The nanobody covered a largely hydrophobic surface on a bacterial SRPBCC family protein, where a helix lay beside a stretch of strand and loop. Every structure here was computed, and each verdict on binding rests on a prediction for the interface, with nothing measured.

Target: MATRRLRFESYVEVTPTEAWAWVTSMKGISTEMHPYLRMTAPPGVTGIADLAFEPGMPLFRGRLLLGGVLPVGWTDLTLRELEPGRRFVEESPMSAMRQWRHERRIVEAHAGVDIIDQLDFEPRFGGWLTEAFVRRLFEHRHSVLRRALTPSLGGRASREKPA

Starting nanobody: EVQLVESGGGLVQAGESLRLSCAASGSLSSLNVMGWYRQPPGKQREGVAAILADIFSFYAESVKGRFAISKANAKNTVYLQMNSLRPEDTAVYYCKVETLDGDYWGQGTQVTVSS

Predicted starting complex, target first:
């Protein structure tokens, strides 16, 4: 069965530190996935970068809710690699996928950063429809990133890069 | 143990519409995909449209904007509204239900679009 591969990229005008804080926070992750998917986390978990990292050890088990309402399985959220402020690789066992690998990178660009997602996954069922859902989900996630990680008019001056 | 009953195919002229239906009997888990595949003459079966878990609808690029999939809440019945039909839409259309336990196919219904 062939592994499906997808790539997404967005430019956002925030610092690498601001981008990293958002994309690793549970609030940021949940905002990106709403309304397509909801992932639960244990009480007290506010971000994936705040937990003790050991490659291949699950950070926590989350339930997955399609459309925010339909329980469709679980994921053992697991980081394979973590480069704080720059990159993570998630390889998480989950009930709906034979394989799930998600790399997110933050790459400095002129006035901000590029956020790049690379996905490699193998659905347990649904084939082209699971790929279509994942594509729609990540297109949406990148739309949210571009809206959420922009300076407000009042905040833009305070978020410009230091000279 | 899911049985699928399809209806609504036939012969139509280019530009006309047809509506296919597929009733699923038996028990379905909430995580399912209900939808339509088609097999054009001499070609492999291809996906047309589907509903994931009664929440999200997806379409093949070739039918987007012309076909609409919907589901009736009472009886696990899925419909395919096919508008602005073209000769290349000629195919046997199959209802399919996909679950973690397995896939179930309908018998197929012929749709023929004459130019």
């Amino acid at each position: 069965m062939a592994t499906r591969r997808l790539r997404f990229e967005s430019y956002v005008e925030v610092t690498p530190t601001e981008a990293w804080a958002w994309v690793t926070s549970m609030k940021g992750i949940s905002t990106e996935m709403h309304p397509y998917l909801r992932m639960t986390a244990p009480p007290g978990v506010t971000g994936i970068a705040d937990l003790a990292f050991e490659p291949g050890m699950p950070l926590f088990r989350g339930r997955l809710l399609l459309g925010g309402v339909l329980p469709v399985g679980w994921t053992d959220l697991t980081l394979r690699e973590l480069e704080p402020g720059r990159r993570f690789v998630e390889e998480s066992p989950m009930s709906a996928m034979r394989q799930w690998r998600h790399e997110r990178r933050i790459v400095e660009a002129h006035a901000g950063v590029d956020i790049i997602d690379q996905l490699d996954f193998e659905p347990r069922f649904g084939g082209w429809l699971t790929e279509a859902f994942v594509r729609r989900l990540f297109e949406h996630r990148h739309s949210v990133l571009r809206r959420a990680l922009t300076p407000s008019l009042g905040g833009r001056a305070s978020r410009e890069k230091p000279a | 143990e899911v049985q699928l009953v399809e209806s609504g195919g036939g012969l139509v002229q280019a530009g006309e519409s047809l509506r296919l239906s597929c009733a699923a009997s038996g028990s379905l888990s909430s995580l399912n995909v209900m939808g339509w595949y088609r097999q054009p003459p001499g070609k492999q079966r291809e996906g047309v449209a589907a509903i994931l878990a009664d929440i999200f609808s997806f379409y093949a690029e070739s039918v987007k904007g012309r076909f609409a999939i919907s589901k009736a809440n009472a009886k696990n019945t899925v419909y395919l509204q096919m508008n602005s039909l073209r000769p290349e839409d000629t195919a046997v259309y199959y209802c399919k239900v996909e679950t973690l336990d397995g896939d179930y196919w309908g018998q197929g219904t012929q749709v023929t679009v004459s130019s």

Numbering runs sequentially along each chain, without an antibody scheme. At the start, the binder's CDR1 lay against target Leu70, Val72, Phe125 and Leu129, while CDR2 reached from Tyr36 and Leu66 to the helix around Phe133. The binder's framework Tyr37 hydrogen-bonded to target Trp128.

The first step paired L31F in CDR1 with I55L in CDR2. Leu31 had touched target Val72 and Phe125, and Ile55 target Leu66 and Leu70. The variant ranked lower and had no reliable pose. Both replacements were hydrophobic, so shape may have mattered.

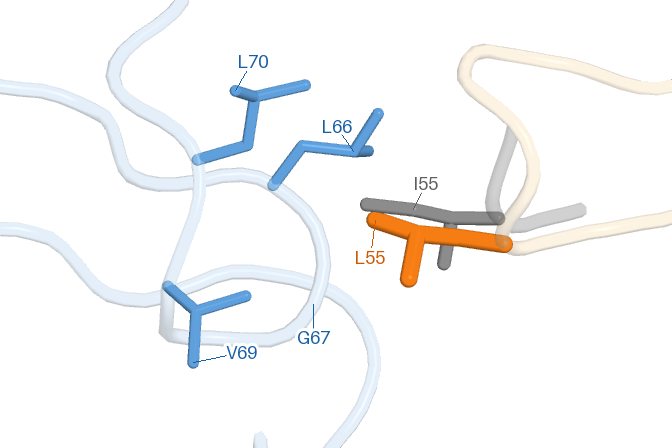
I55L near target Leu66 and Leu70, with the old side chain gray, the new one orange and target residues blue. Dashes in these pictures mark polar contacts in a single prediction; the text counts only contacts that most of the models share.

Next came V33I in CDR1, where valine met target Phe125 and Leu129, and D103E in CDR3, where aspartate had no lasting contact. The pair ranked higher and was kept. Ile33 held the same partners and Glu103 stayed free. An extra carbon may have filled the hydrophobic contact better, though neither mutation was tested alone.

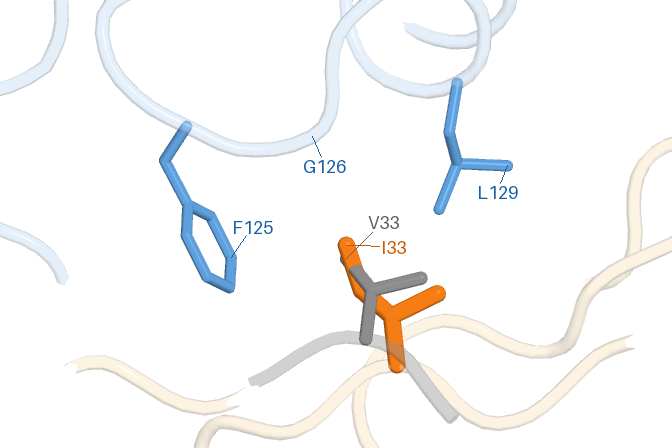
V33I beside target Phe125 and Leu129.

I55W and F56L altered neighboring CDR2 residues. Ile55 had rested on target Leu66, and Phe56 on target Tyr36, Leu66, Gly67 and Phe133. The result ranked far lower, with no dependable placement. Either the bulky tryptophan or the loss of the phenyl ring could have been responsible.

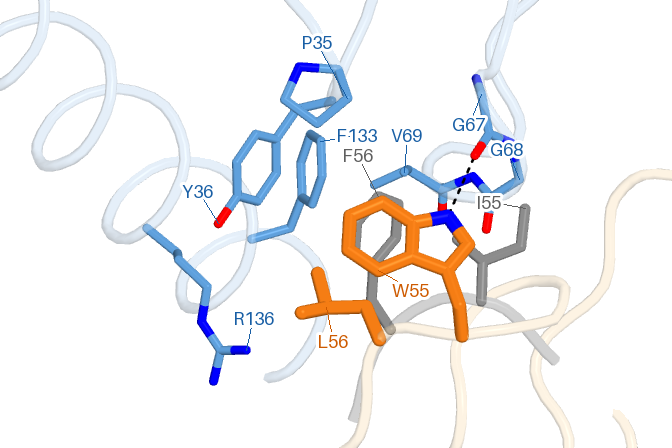
I55W and F56L near target Tyr36, Gly67 and Phe133.

S57P and F58V followed, also in CDR2. Ser57 had hydrogen-bonded through its backbone to target Arg136, and Phe58 had covered target Leu129, Ala132, Phe133 and Arg136. This design ranked far lower, and its pose was uncertain. Proline restricts the backbone and valine covers less surface, so either could have undermined the helix contact.

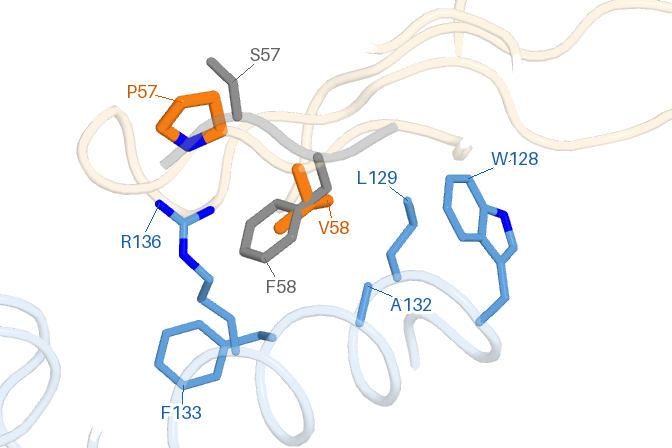
S57P and F58V by target Leu129, Ala132, Phe133 and Arg136.

S30R replaced a CDR1 serine that only grazed target Leu70. It ranked higher and became the best design so far. Arg30 lay against Leu70, probably using the hydrocarbon stretch of its long side chain.

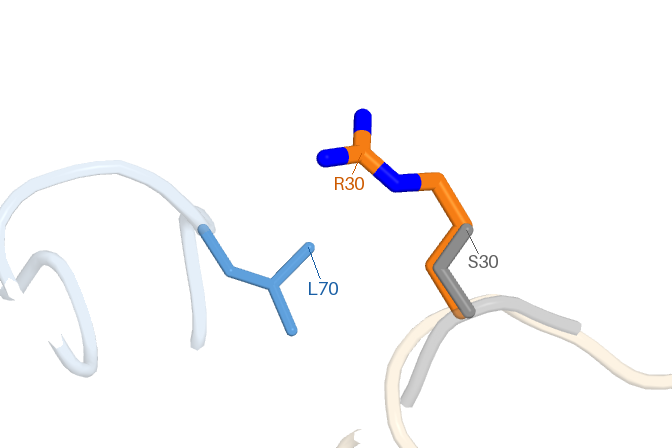
S30R next to target Leu70.

A53I enlarged a CDR2 alanine in faint contact with target Leu66 and Leu70. The design ranked far lower. No credible complex emerged, perhaps because the branched side chain did not fit the existing arrangement.

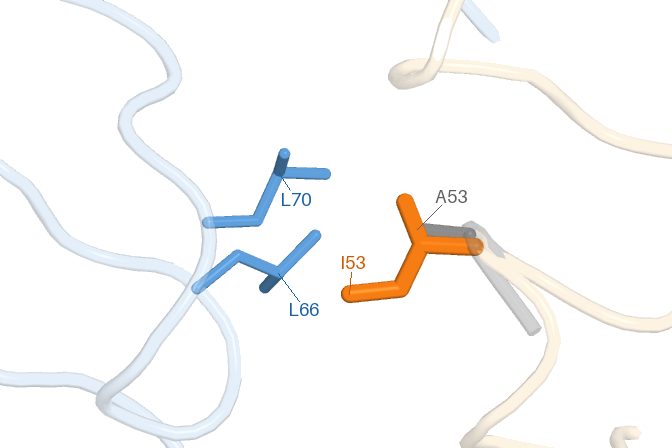
A53I near target Leu66 and Leu70.

In CDR3, E98Q neutralized a glutamate that touched target Phe125 and hydrogen-bonded to the backbone of Gly126. It ranked lower. Gln98 retained both interactions, so the contacts did not explain the drop.

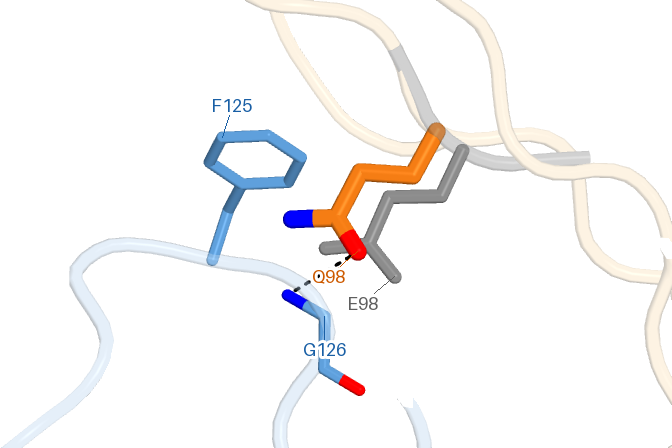
E98Q beside target Phe125 and Gly126.

The next step combined S57T, at the backbone bond to target Arg136, with G102A, at a CDR3 position without steady contact. The ranking was essentially unchanged, and neither was adopted. Thr57 kept the bond, as suits a main-chain interaction, and Ala102 gained no partner.

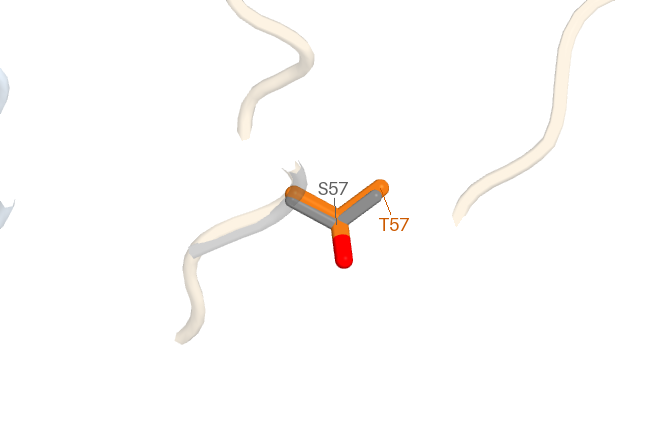
S57T, with no target residue close enough to draw.

I55S put a small polar residue where isoleucine had met target Leu66 and Gly67. This ranked far lower than the best design so far. Ser55 held no stable contact, suggesting that this pose relied on a side chain long enough to reach the target.

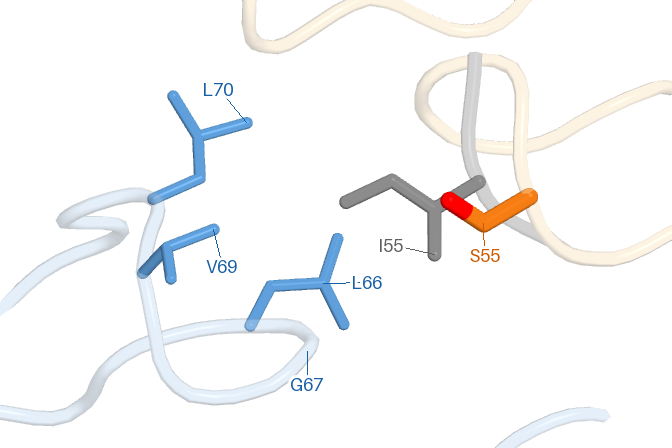
I55S near target Leu66 and Gly67.

L31H changed the leucine resting on target Val72 and Phe125. The variant ranked far lower and could not be placed with confidence. A polar ring likely suited these hydrophobic neighbors poorly.

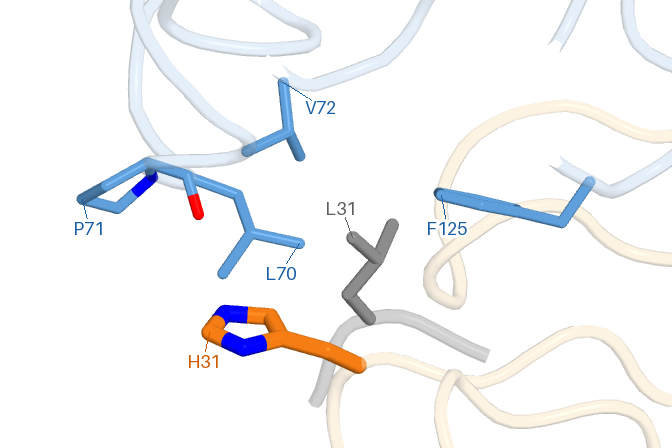
L31H by target Val72 and Phe125.

E98M replaced the glutamate that engaged target Phe125 and Gly126. It ranked lower. Met98 made no lasting contact, the binder's Leu31 and Ile33 left Phe125, and its Tyr37 lost the hydrogen bond to target Trp128. Methionine could not reproduce the polar link to Gly126, which may have loosened this side of the interface.

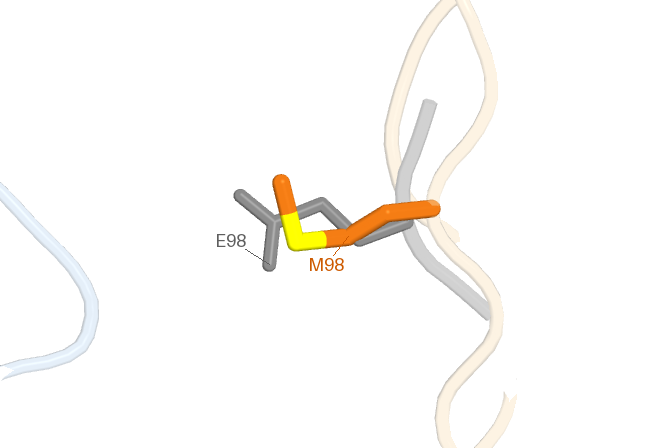
E98M, with the old binder laid onto the new pose and no target residue close enough to draw.

F56V and E98V introduced valines where Phe56 had touched target Tyr36, Leu66, Gly67 and Phe133, and Glu98 target Phe125 and Gly126. Together they ranked far lower, leaving no trustworthy pose. An aromatic ring and a hydrogen-bonding group had gone at once, so the causes could not be separated.

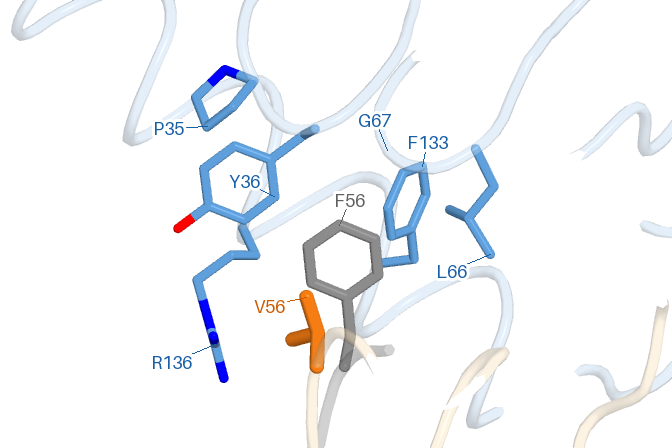
F56V near target Tyr36, Leu66, Gly67 and Phe133.

A53I and E98Q were then combined, replacing the alanine that brushed target Leu66 and Leu70 and the glutamate at target Phe125 and Gly126. Although each had fallen short alone, the pair ranked higher and was carried forward.

The pose shifted. Ile53 settled on Leu66 and Leu70, while Gln98 lost steady contact. The binder's Ala50 gained target Trp128, Leu52 gained target Leu129, and Leu100 gained target Leu70. Meanwhile, the binder's Arg30 left Leu70, and its Leu31 left Val72 and Phe125. Changing the glutamate may have eased a move into a position with room for isoleucine.

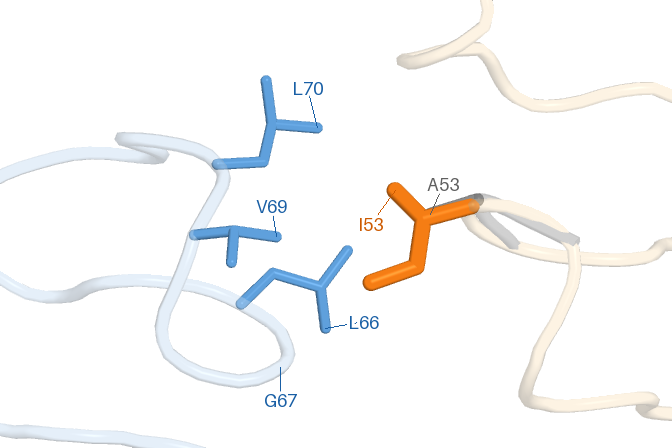
A53I near target Leu66 and Leu70, with the old binder laid onto the new pose.

I55R changed an isoleucine that, in the shifted pose, had no regular target contact. It ranked higher, giving a new best design so far. Arg55 only skimmed target Pro35 and Gly67, while the binder's Leu52 gained target Phe133 and its Phe56 lost target Leu66. A long, charged residue may have suited what was now an edge position, but the contacts offered no clear explanation.

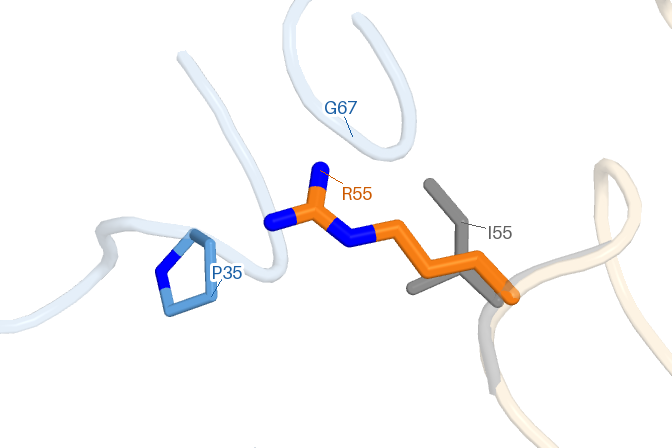
I55R beside target Pro35 and Gly67.

R30G removed a side chain no longer engaged with the target, and F58H changed the ring covering target Leu129, Ala132, Phe133 and Arg136. The variant ranked far lower, with no convincing pose. Histidine may have been too polar for the helix face, although glycine could also have loosened CDR1.

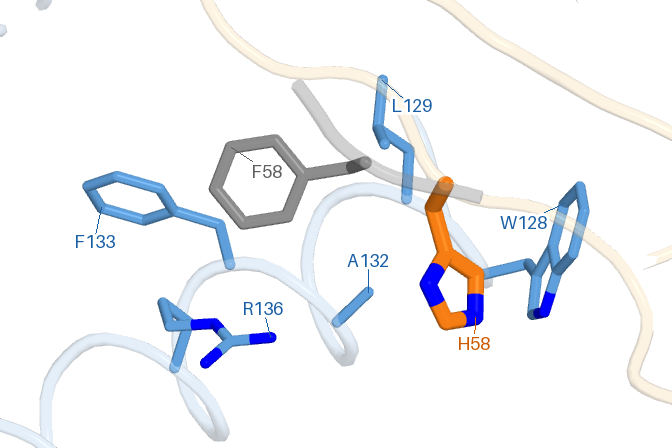
F58H by target Leu129, Ala132, Phe133 and Arg136.

F56S removed the ring lying on target Pro35, Tyr36 and Gly67. On its own, this mutation ranked far lower and left the binder's position unresolved. As with the leucine and valine variants, the likely problem was the loss of a broad aromatic face against these loops.

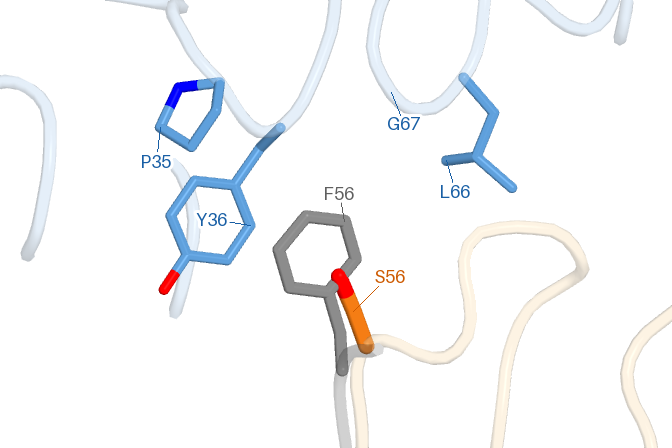
F56S near target Pro35, Tyr36 and Gly67.

L31Y and F58D came together. Leu31 now touched target Val69 and Leu70, and Phe58 still spanned the target helix from Leu129 to Arg136. The design ranked far lower and lacked a reliable pose. Aspartate could in principle pair with Arg136 but would sit poorly among the hydrophobic residues, and tyrosine may have crowded the strand.

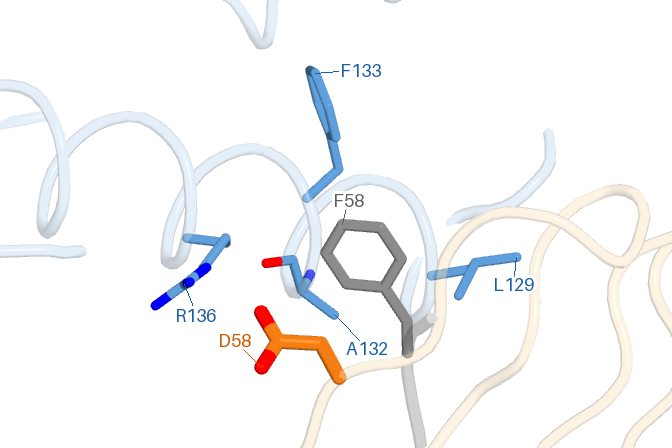
F58D beside target Leu129, Ala132, Phe133 and Arg136.

I53A restored alanine where isoleucine rested on target Leu66 and Leu70. The reversal ranked far lower. Ala53 hardly reached either leucine. The binder's Ile33 gained target Leu129, but its Leu31, Leu52 and Phe56 lost target Val69, Phe133 and Pro35, respectively. Isoleucine, unfavorable in the earlier pose, appeared to brace the shifted one.

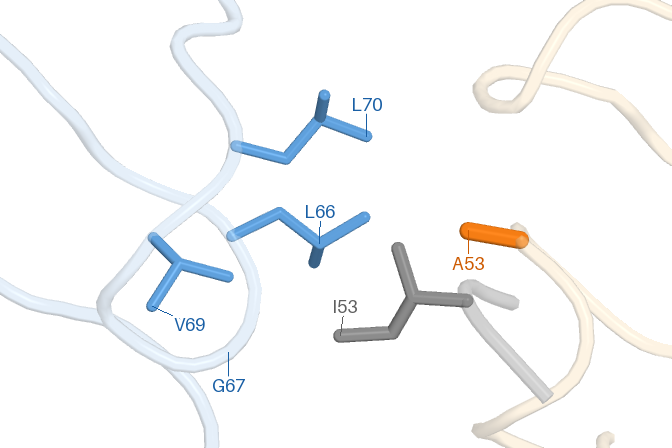
I53A near target Leu66 and Leu70.

The best design overall carried S30R, V33I, A53I, I55R, E98Q and D103E. It ranked far higher than the start, and its interface was predicted with confidence.

Final nanobody: EVQLVESGGGLVQAGESLRLSCAASGSLSRLNIMGWYRQPPGKQREGVAAILIDRFSFYAESVKGRFAISKANAKNTVYLQMNSLRPEDTAVYYCKVQTLDGEYWGQGTQVTVSS

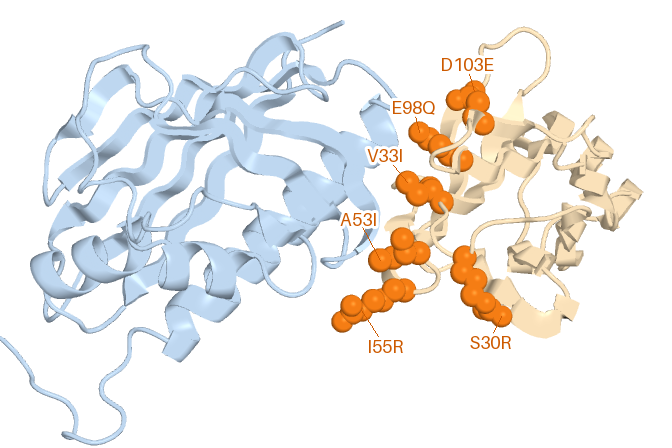
The final complex, with the target pale blue, the binder pale orange and side chains that differ from the start as orange spheres.

For this target, the predictions favored a hydrophobic interface centered on CDR2. The binder's Phe56 covered the target loops at Pro35, Tyr36 and Gly67, and its Phe58 covered the helix from Leu129 to Arg136. Every variant lacking either phenylalanine ranked far lower, though position 58 was never changed alone. Aliphatic side chains at binder positions 31, 33, 52, 53 and 100 met the target's hydrophobic residues, chiefly Leu66, Val69 and Leu70. The binder's Tyr37, never varied, hydrogen-bonded to target Trp128, and serine or threonine at 57 preserved the backbone bond to target Arg136.

Other preferences depended on the pose. Ile53 was favored only alongside Gln98, and Arg55 was tested only after that shift. The predictions argued against rings at 31, smaller or polar residues at 56 and 58, possibly proline at 57, and separating Ile53 from Gln98.